# Reviewing a minibinder against Geobacteraceae pyridoxamine 5'-phosphate oxidase

The binder covers a patch of this oxidase made of short strands, neighbouring loops and a helix bearing aromatic side chains. It is a 65-residue, three-helix design.

Target sequence: MKPNELLALINRNPAFFLATVEDGEPRVRGILLYRADAHGIIFHTGAMKDLYRQLLANPAVELCFNDWQENIQVRVRGRAVLVGNPHLGEEIVNSPGREFLKPWVEKQGMEALAVFRVEGCQAHDWNMTTNFAAKEFTQLSVS

Starting binder: MLPIKEYPRPLRRLIGRIIAEMLMDMLKPKNEENVEAIRELARKIVSGDVDLDKDALKVWDKINK

In silico complex, binder last:
Amino acid sequence: MKPNELLALINRNPAFFLATVEDGEPRVRGILLYRADAHGIIFHTGAMKDLYRQLLANPAVELCFNDWQENIQVRVRGRAVLVGNPHLGEEIVNSPGREFLKPWVEKQGMEALAVFRVEGCQAHDWNMTTNFAAKEFTQLSVS
Amino acid sequence: MLPIKEYPRPLRRLIGRIIAEMLMDMLKPKNEENVEAIRELARKIVSGDVDLDKDALKVWDKINK
Repeated sequence: MKPNELLALINRNPAFFLATVEDGEPRVRGILLYRADAHGIIFHTGAMKDLYRQLLANPAVELCFNDWQENIQVRVRGRAVLVGNPHLGEEIVNSPGREFLKPWVEKQGMEALAVFRVEGCQAHDWNMTTNFAAKEFTQLSVS
Repeated sequence: MLPIKEYPRPLRRLIGRIIAEMLMDMLKPKNEENVEAIRELARKIVSGDVDLDKDALKVWDKINK
């Protein structure tokens, strides 16, 4: 698939499984997508979560997106970097589909919301007809 | 993001479970009744049948009693 087709698939499937490394061992959980574009894949987690600590210690990640209508899976490799810009956190809590965060951020402060961007995104798409094909990676990032 | 109810069912269920987990992390319920209140809040968020100023505050008050 072309980069723009992969990004479109990712954005229409806004929940994924995120793999991380903790002390050389795999960890995984479900995460909400905020946005994917040519500048990276943005998601957020609580600063109190093990995920936050894991990413600060080792930013290497893989993301797994599933499109159940097309029977396509997309796996993205990259590095998850903490975003220091507080304006993105404000944008997120005011965005459609994120309003449920507002009451808690008001009580606990914006610092409870840790925002990450996955950089250096390389994607591989899978379907039944390509199961035995050699993996080909597509660069999603402009740089 | 589309309204959550417009996504295919498997995706809606995954989104709902992730929202419930985020609510659990923020609210830290101490008993099974309060966990169920969070599940119900997450279902309302997914279906769009939620008034966050009312429904979220009720759950917050219940858990912090």

All structures and effects on binding here are computational predictions, not measurements. Each step mutates the template, meaning the best design so far. Mutated positions belong to the binder, and the residues they touch belong to the target.

## 1. L14K+I15Q+I19Q

In the binder's first helix, Leu14 rests on target Ala15 and Phe17, Ile15 on Leu32, and Ile19 on Phe100. Relative to the template, these mutations make a far poorer predicted binder. No reliable pose emerges, probably because polar side chains now face a nonpolar surface.

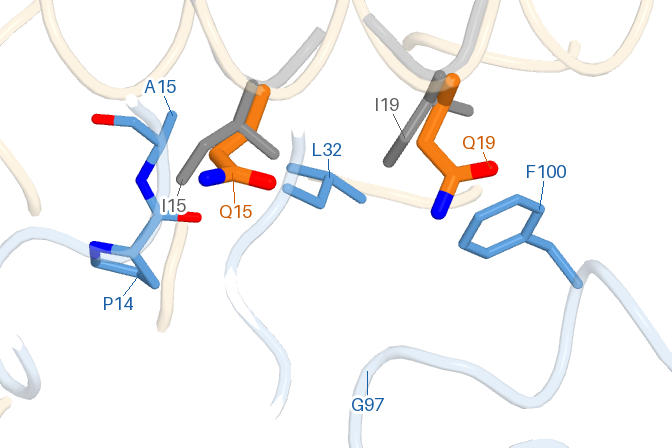
I15Q and I19Q overlaid on the earlier pose near target Leu32 and Phe100, with old side chains gray, new ones orange and target residues blue. The close-ups each come from a single predicted structure, whose polar contacts are dashed; the text counts only contacts that most of the models share.

## 2. Y7N+I45M

Tyr7, in the opening loop, touches target Pro14, and Ile45 in the second helix touches Phe100. What the pair does, basically, is leave predicted binding as it was. Asn7 grazes target Arg12 and Met45 has no stable partner, so both original contacts seem dispensable. The template stays.

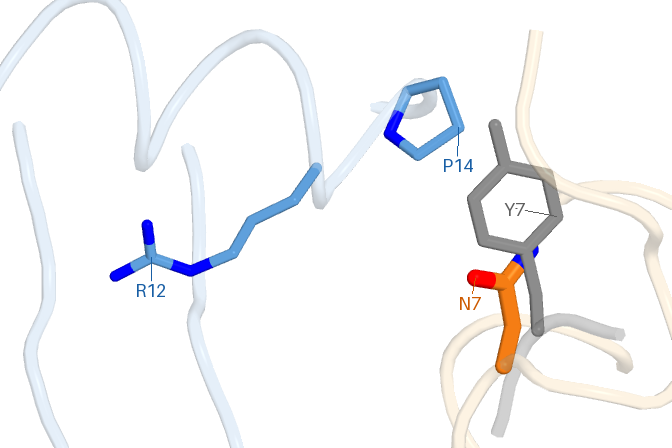
Y7N beside target Arg12 and Pro14.

## 3. L11N+I19D+L52F

Leu11 covers target Asn13, Pro14 and Ala15, Ile19 meets Phe100, and Leu52 in the third helix meets Glu99 and Phe100. The predicted binding outlook is strongly negative. The model cannot place the binder confidently. Burying a charge at position 19 is a plausible cause, though nothing isolates it.

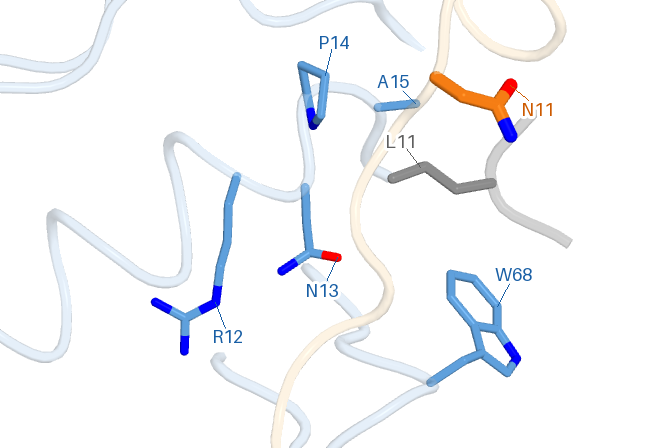
L11N overlaid on the earlier pose near target Asn13, Pro14 and Ala15.

## 4. P10F+I15W+M22L

Along the first helix, Pro10 touches target Trp68, Ile15 touches Leu32, and Met22 touches Phe100. The trio renders the binder much less potent in the prediction. All three contacts survive and Trp15 also reaches target Pro14 and Arg98, while binder Met26 loses Leu101. The contacts leave so large a drop unexplained.

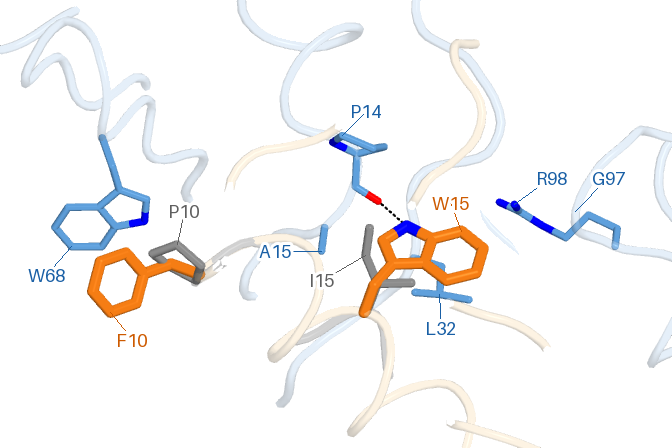
I15W and P10F near target Pro14, Leu32, Trp68 and Arg98.

## 5. P10L+I18V+I19Y

Pro10 lies against target Trp68, Ile18 spans Gly30, Ile31 and Leu32, and Ile19 meets Phe100. Swap these in and the binder ends up far weaker, as modelled. Tyr19 hydrogen-bonds to the backbone of target Gly97, but Val18 loses Gly30 and binder Leu14 leaves Ala15 and Phe17. Looser packing on the strands may outweigh the new bond.

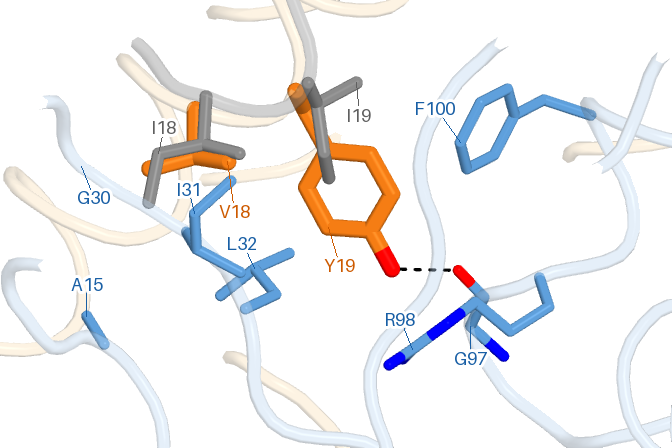
I18V and I19Y near target Gly30, Leu32, Gly97 and Phe100.

## 6. M26I+L41M

Met26, late in the first helix, sits against target Leu101 and Trp104, while Leu41 in the second has no stable partner. The result is predicted to bind about as well as the template, which stays. Ile26 keeps Trp104 and gains a backbone hydrogen bond to target Gln108, perhaps offsetting the loss of Leu101. Met41 only brushes Trp104.

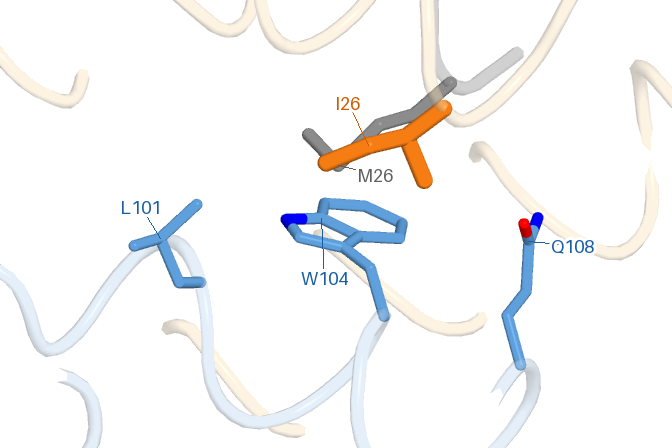
M26I near target Leu101, Trp104 and Gln108.

## 7. L11F+I15R+M26F

Leu11 covers target Asn13 through Ala15, Ile15 meets Leu32, and Met26 meets Leu101 and Trp104. Together the mutations sharply reduce predicted binding. The pose moves: Phe11 turns to target Trp68, Arg15 stays on Leu32, and Phe26 touches Trp104 and Gln108. Added bulk, or a charge against leucine, may unseat the helix.

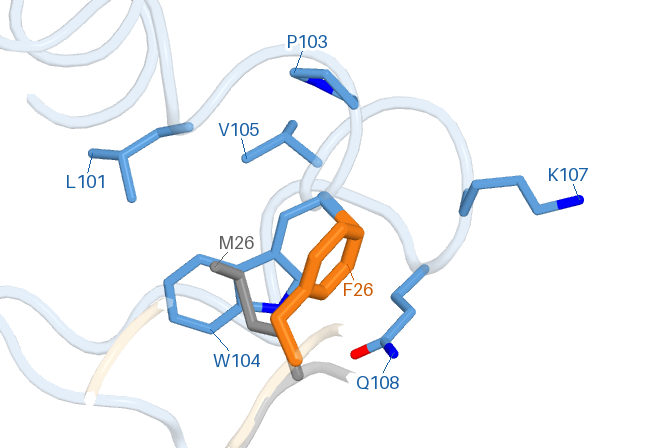
M26F near target Leu101, Trp104 and Gln108.

## 8. I15Y+I19Q

Ile15 and Ile19, a helical turn apart, touch target Leu32 and Phe100 respectively. The computed outlook for this pair is strongly negative. Both replacements keep their partners, yet the binder shifts. This stretch seems to prefer compact aliphatic side chains to larger or more polar ones.

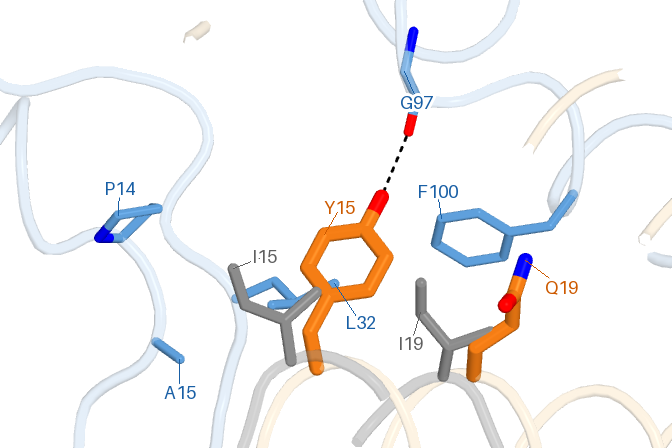
I15Y and I19Q near target Leu32 and Phe100.

## 9. Y7T+I18H+L52K

Tyr7 touches target Pro14, Ile18 spans Gly30 through Leu32, and Leu52 meets Glu99 and Phe100. These mutations leave the binder far less potent by prediction. Thr7 disengages and His18 loses Gly30. Lys52 hydrogen-bonds to the backbone of target Gly97 but sits near the positive Arg98. Repulsion and a polar ring on the strand could both contribute.

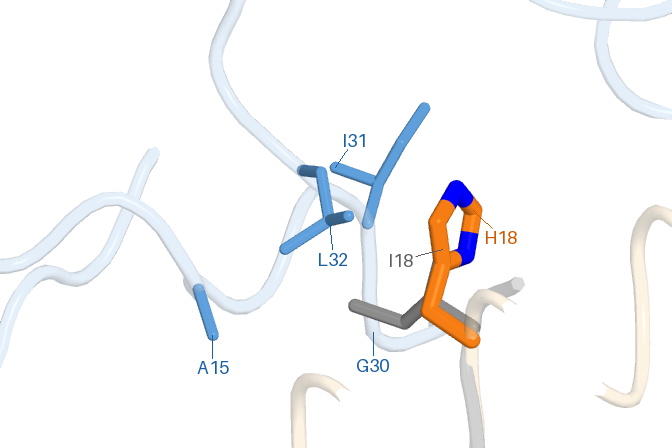
I18H near target Gly30, Ile31 and Leu32.

## 10. I18L+A56F

Ile18 lies over target Gly30 through Leu32, while Ala56 in the third helix just grazes Pro103. With this swap the binder ends up stronger in the prediction and becomes the template. Leu18 adds target Ala15, Phe56 settles on Phe100, and binder Asp53 hydrogen-bonds to the Gly97 and Glu99 backbone. Better anchoring of the third helix may be responsible.

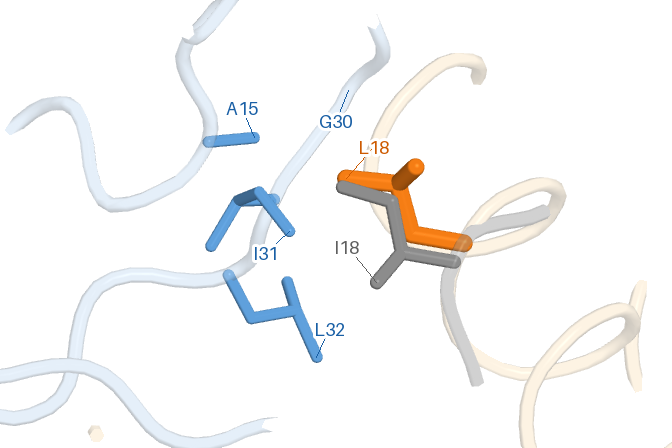
I18L near target Ala15, Gly30, Ile31 and Leu32.

## 11. I15L

Ile15 rests on target Leu32. Relative to the template, I15L makes an equivalent predicted binder and is not kept. Leu15 touches target Pro14 instead, apparently an even trade for a nonpolar side chain of the same size.

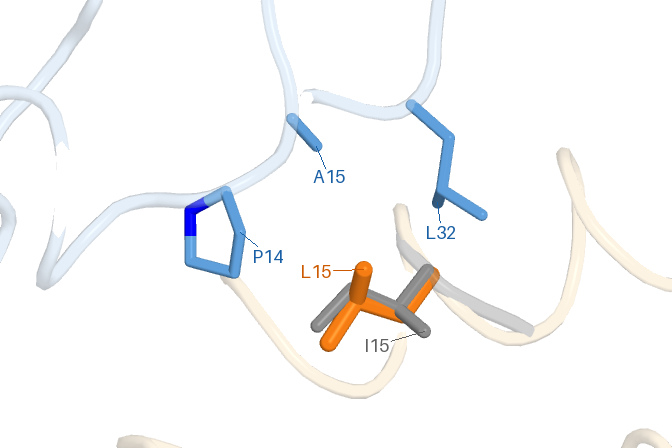
I15L near target Pro14, Ala15 and Leu32.

## 12. P8I+I15L+M26I

Pro8 in the opening loop touches target Gln69, Ile15 touches Leu32, and Met26 touches Leu101 and Trp104. What this set does is greatly reduce predicted binding. No trustworthy pose remains. I15L and M26I each appeared in a neutral variant, so suspicion falls on losing the rigid proline, or on the combination.

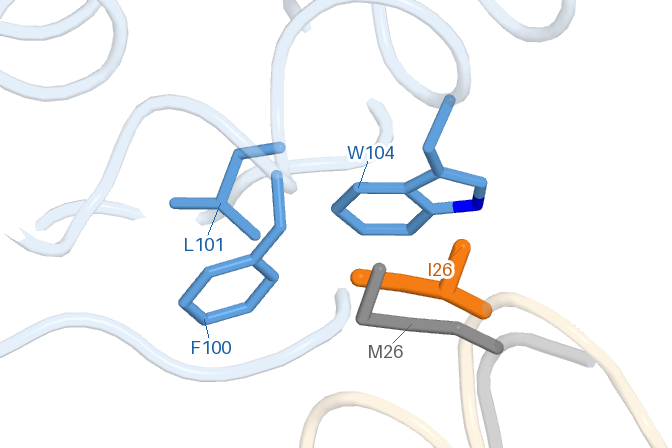
M26I near target Phe100, Leu101 and Trp104.

## 13. Y7F+L14I+F56D

Tyr7 meets target Pro14, Leu14 meets Ala15 and Phe17, and Phe56 meets Phe100. The modelled binding outlook is strongly negative. Phe7 adds target Arg12, but Ile14 loses Phe17 and Asp56 finds no stable partner. Giving up packing on two aromatic rings is a likely cost.

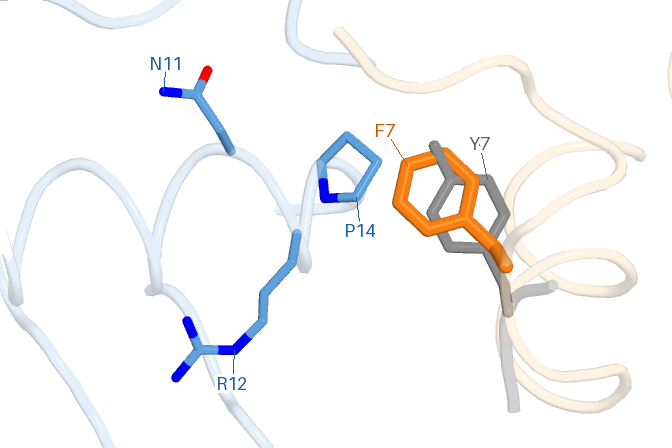
Y7F near target Asn11, Arg12 and Pro14.

## 14. L18I

Leu18 covers target Ala15 and Gly30 through Leu32. Restoring isoleucine renders the binder more potent in the prediction, giving a new template. Ile18 drops Ala15, so the gain may reflect a better fit of its branched shape on the strand. Only A56F now differs from the start, which credits it with the gain in step 10.

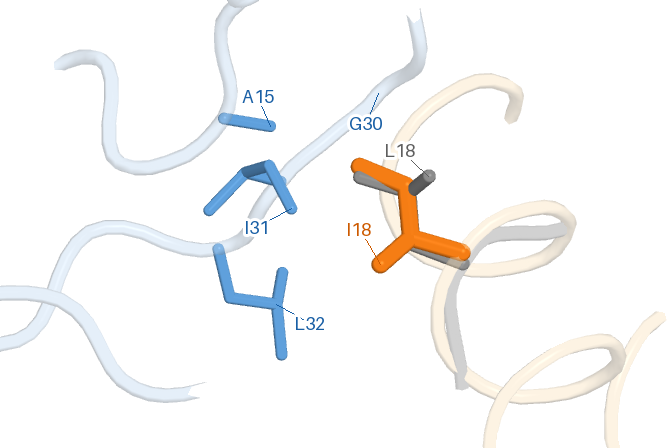
L18I near target Ala15, Gly30, Ile31 and Leu32.

## 15. M1W+L11V+M26F

The terminal Met1 touches target Pro14, Leu11 touches Asn13 and Ala15, and Met26 touches Leu101 and Trp104. Swap in these three and the predicted binder is much weaker. Trp1 and Phe26 spread onto new target surface, but Val11 only skims its neighbours. Binder Phe56 loses Phe100 and Asp53 loses its bond to Gly97, suggesting that peripheral gains cannot replace these anchors.

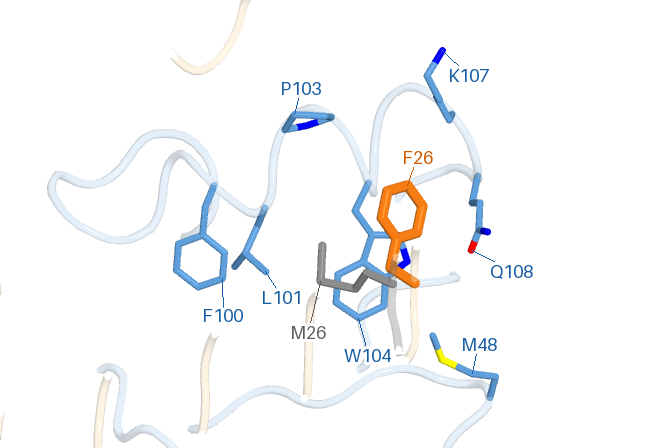
M26F near target Pro103, Trp104, Lys107 and Gln108.

## 16. L52E+N64P

In the third helix, Leu52 rests on target Gly97 and Asn64 grazes Lys107. Relative to the template, the pair makes a poorer predicted binder. Glu52 scarcely reaches Gly97, Pro64 disengages, and binder Asp53 loses its Gly97 hydrogen bond. Charge near target Glu99, or a proline fraying the helix end, could be responsible.

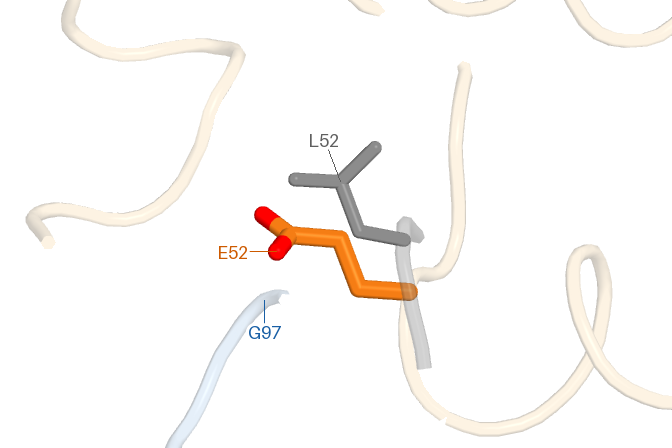
L52E beside target Gly97.

## 17. L23H+L57M

Neither Leu23 in the first helix nor Leu57 in the third holds a stable target contact. What the pair does is reduce predicted binding. His23 reaches target Phe100 and Met57 reaches Pro103, while binder Met26 loses Leu101. The leucines may support the binder's own fold, though the contacts cannot settle this.

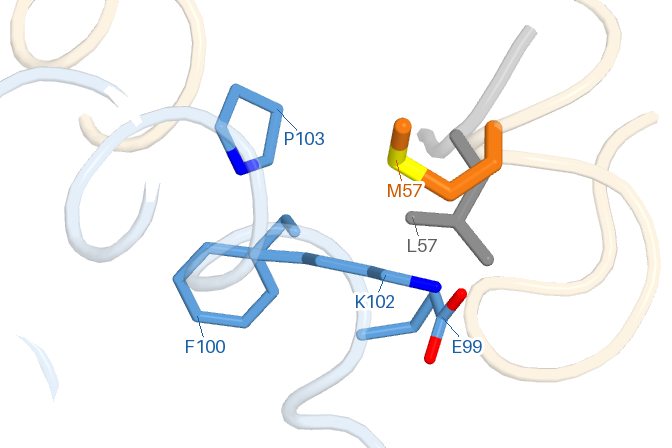
L57M near target Glu99, Phe100 and Pro103.

## 18. G16A+L27F+F56A

Gly16 and Leu27 in the first helix have no stable target partners, and Phe56 rests on target Phe100. The predicted binding outlook is positive, and all three are kept. Ala56 still touches Phe100, Phe27 brushes Phe100 and Trp104, and binder Met1 and Met26 gain backbone hydrogen bonds to Pro96 and Trp104. Ala16 makes no stable contact but may stiffen the helix. The individual contributions remain unresolved.

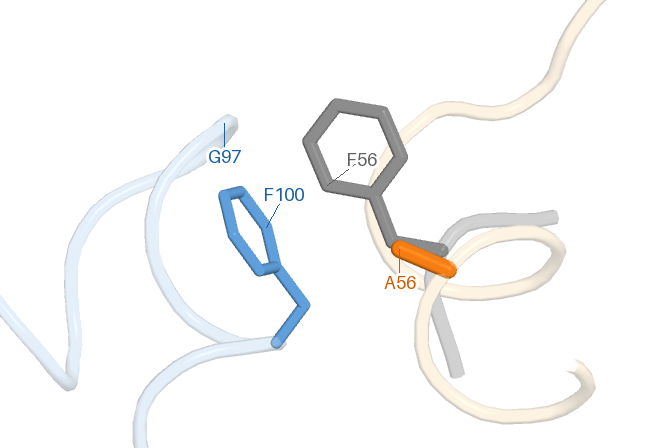
F56A near target Gly97 and Phe100.

## The resulting design

The step 18 design is best overall, with a confidently modelled interface and far better predicted binding than the start. After the two reversions, it differs from the start only by G16A+L27F.

Final binder: MLPIKEYPRPLRRLIARIIAEMLMDMFKPKNEENVEAIRELARKIVSGDVDLDKDALKVWDKINK

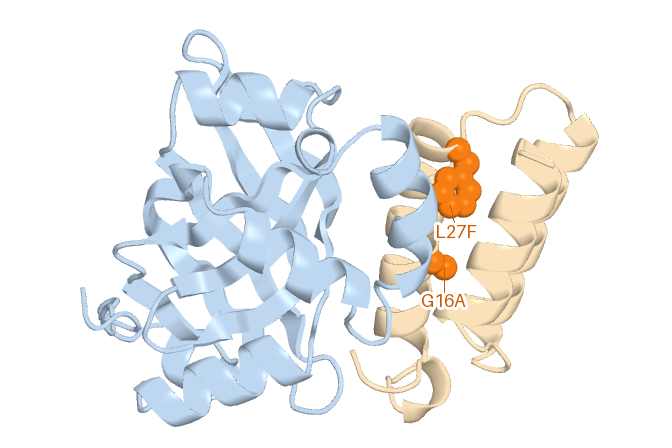
The final complex, with the target pale blue, the binder pale orange and side chains that differ from the start as orange spheres.

## What this target wants

The predictions favor an aliphatic face on the binder's first helix: Leu11 by target Asn13, Leu14 on Ala15 and Phe17, Ile15 and Ile19 at Leu32, and Ile18 across Gly30 through Leu32. Isoleucine beats leucine at position 18, while either serves at 15. Binder Met22 and Met26 cover target Phe100 and Trp104, and Glu21 and Asp25 form salt bridges with Lys49, although those two are never varied.

On the binder's third helix, the predictions favor nonpolar Leu52, Ala56 and Leu57 around target Phe100, Trp60 on Trp104, and Asp53 hydrogen-bonding to the backbone from Gly97 to Phe100. Phenylalanine at 56 helps in one setting but is absent from the best design. Positions 7 and 45 look tolerant.

The predictions argue against polar or bulky replacements at binder positions 11, 14, 15, 18 and 19, charges at 52 or 56, and losing Pro8, though these warnings all come from combined mutations. Extra contacts alone are a poor guide, and the modelled interface seems to reward keeping the first helix snugly seated.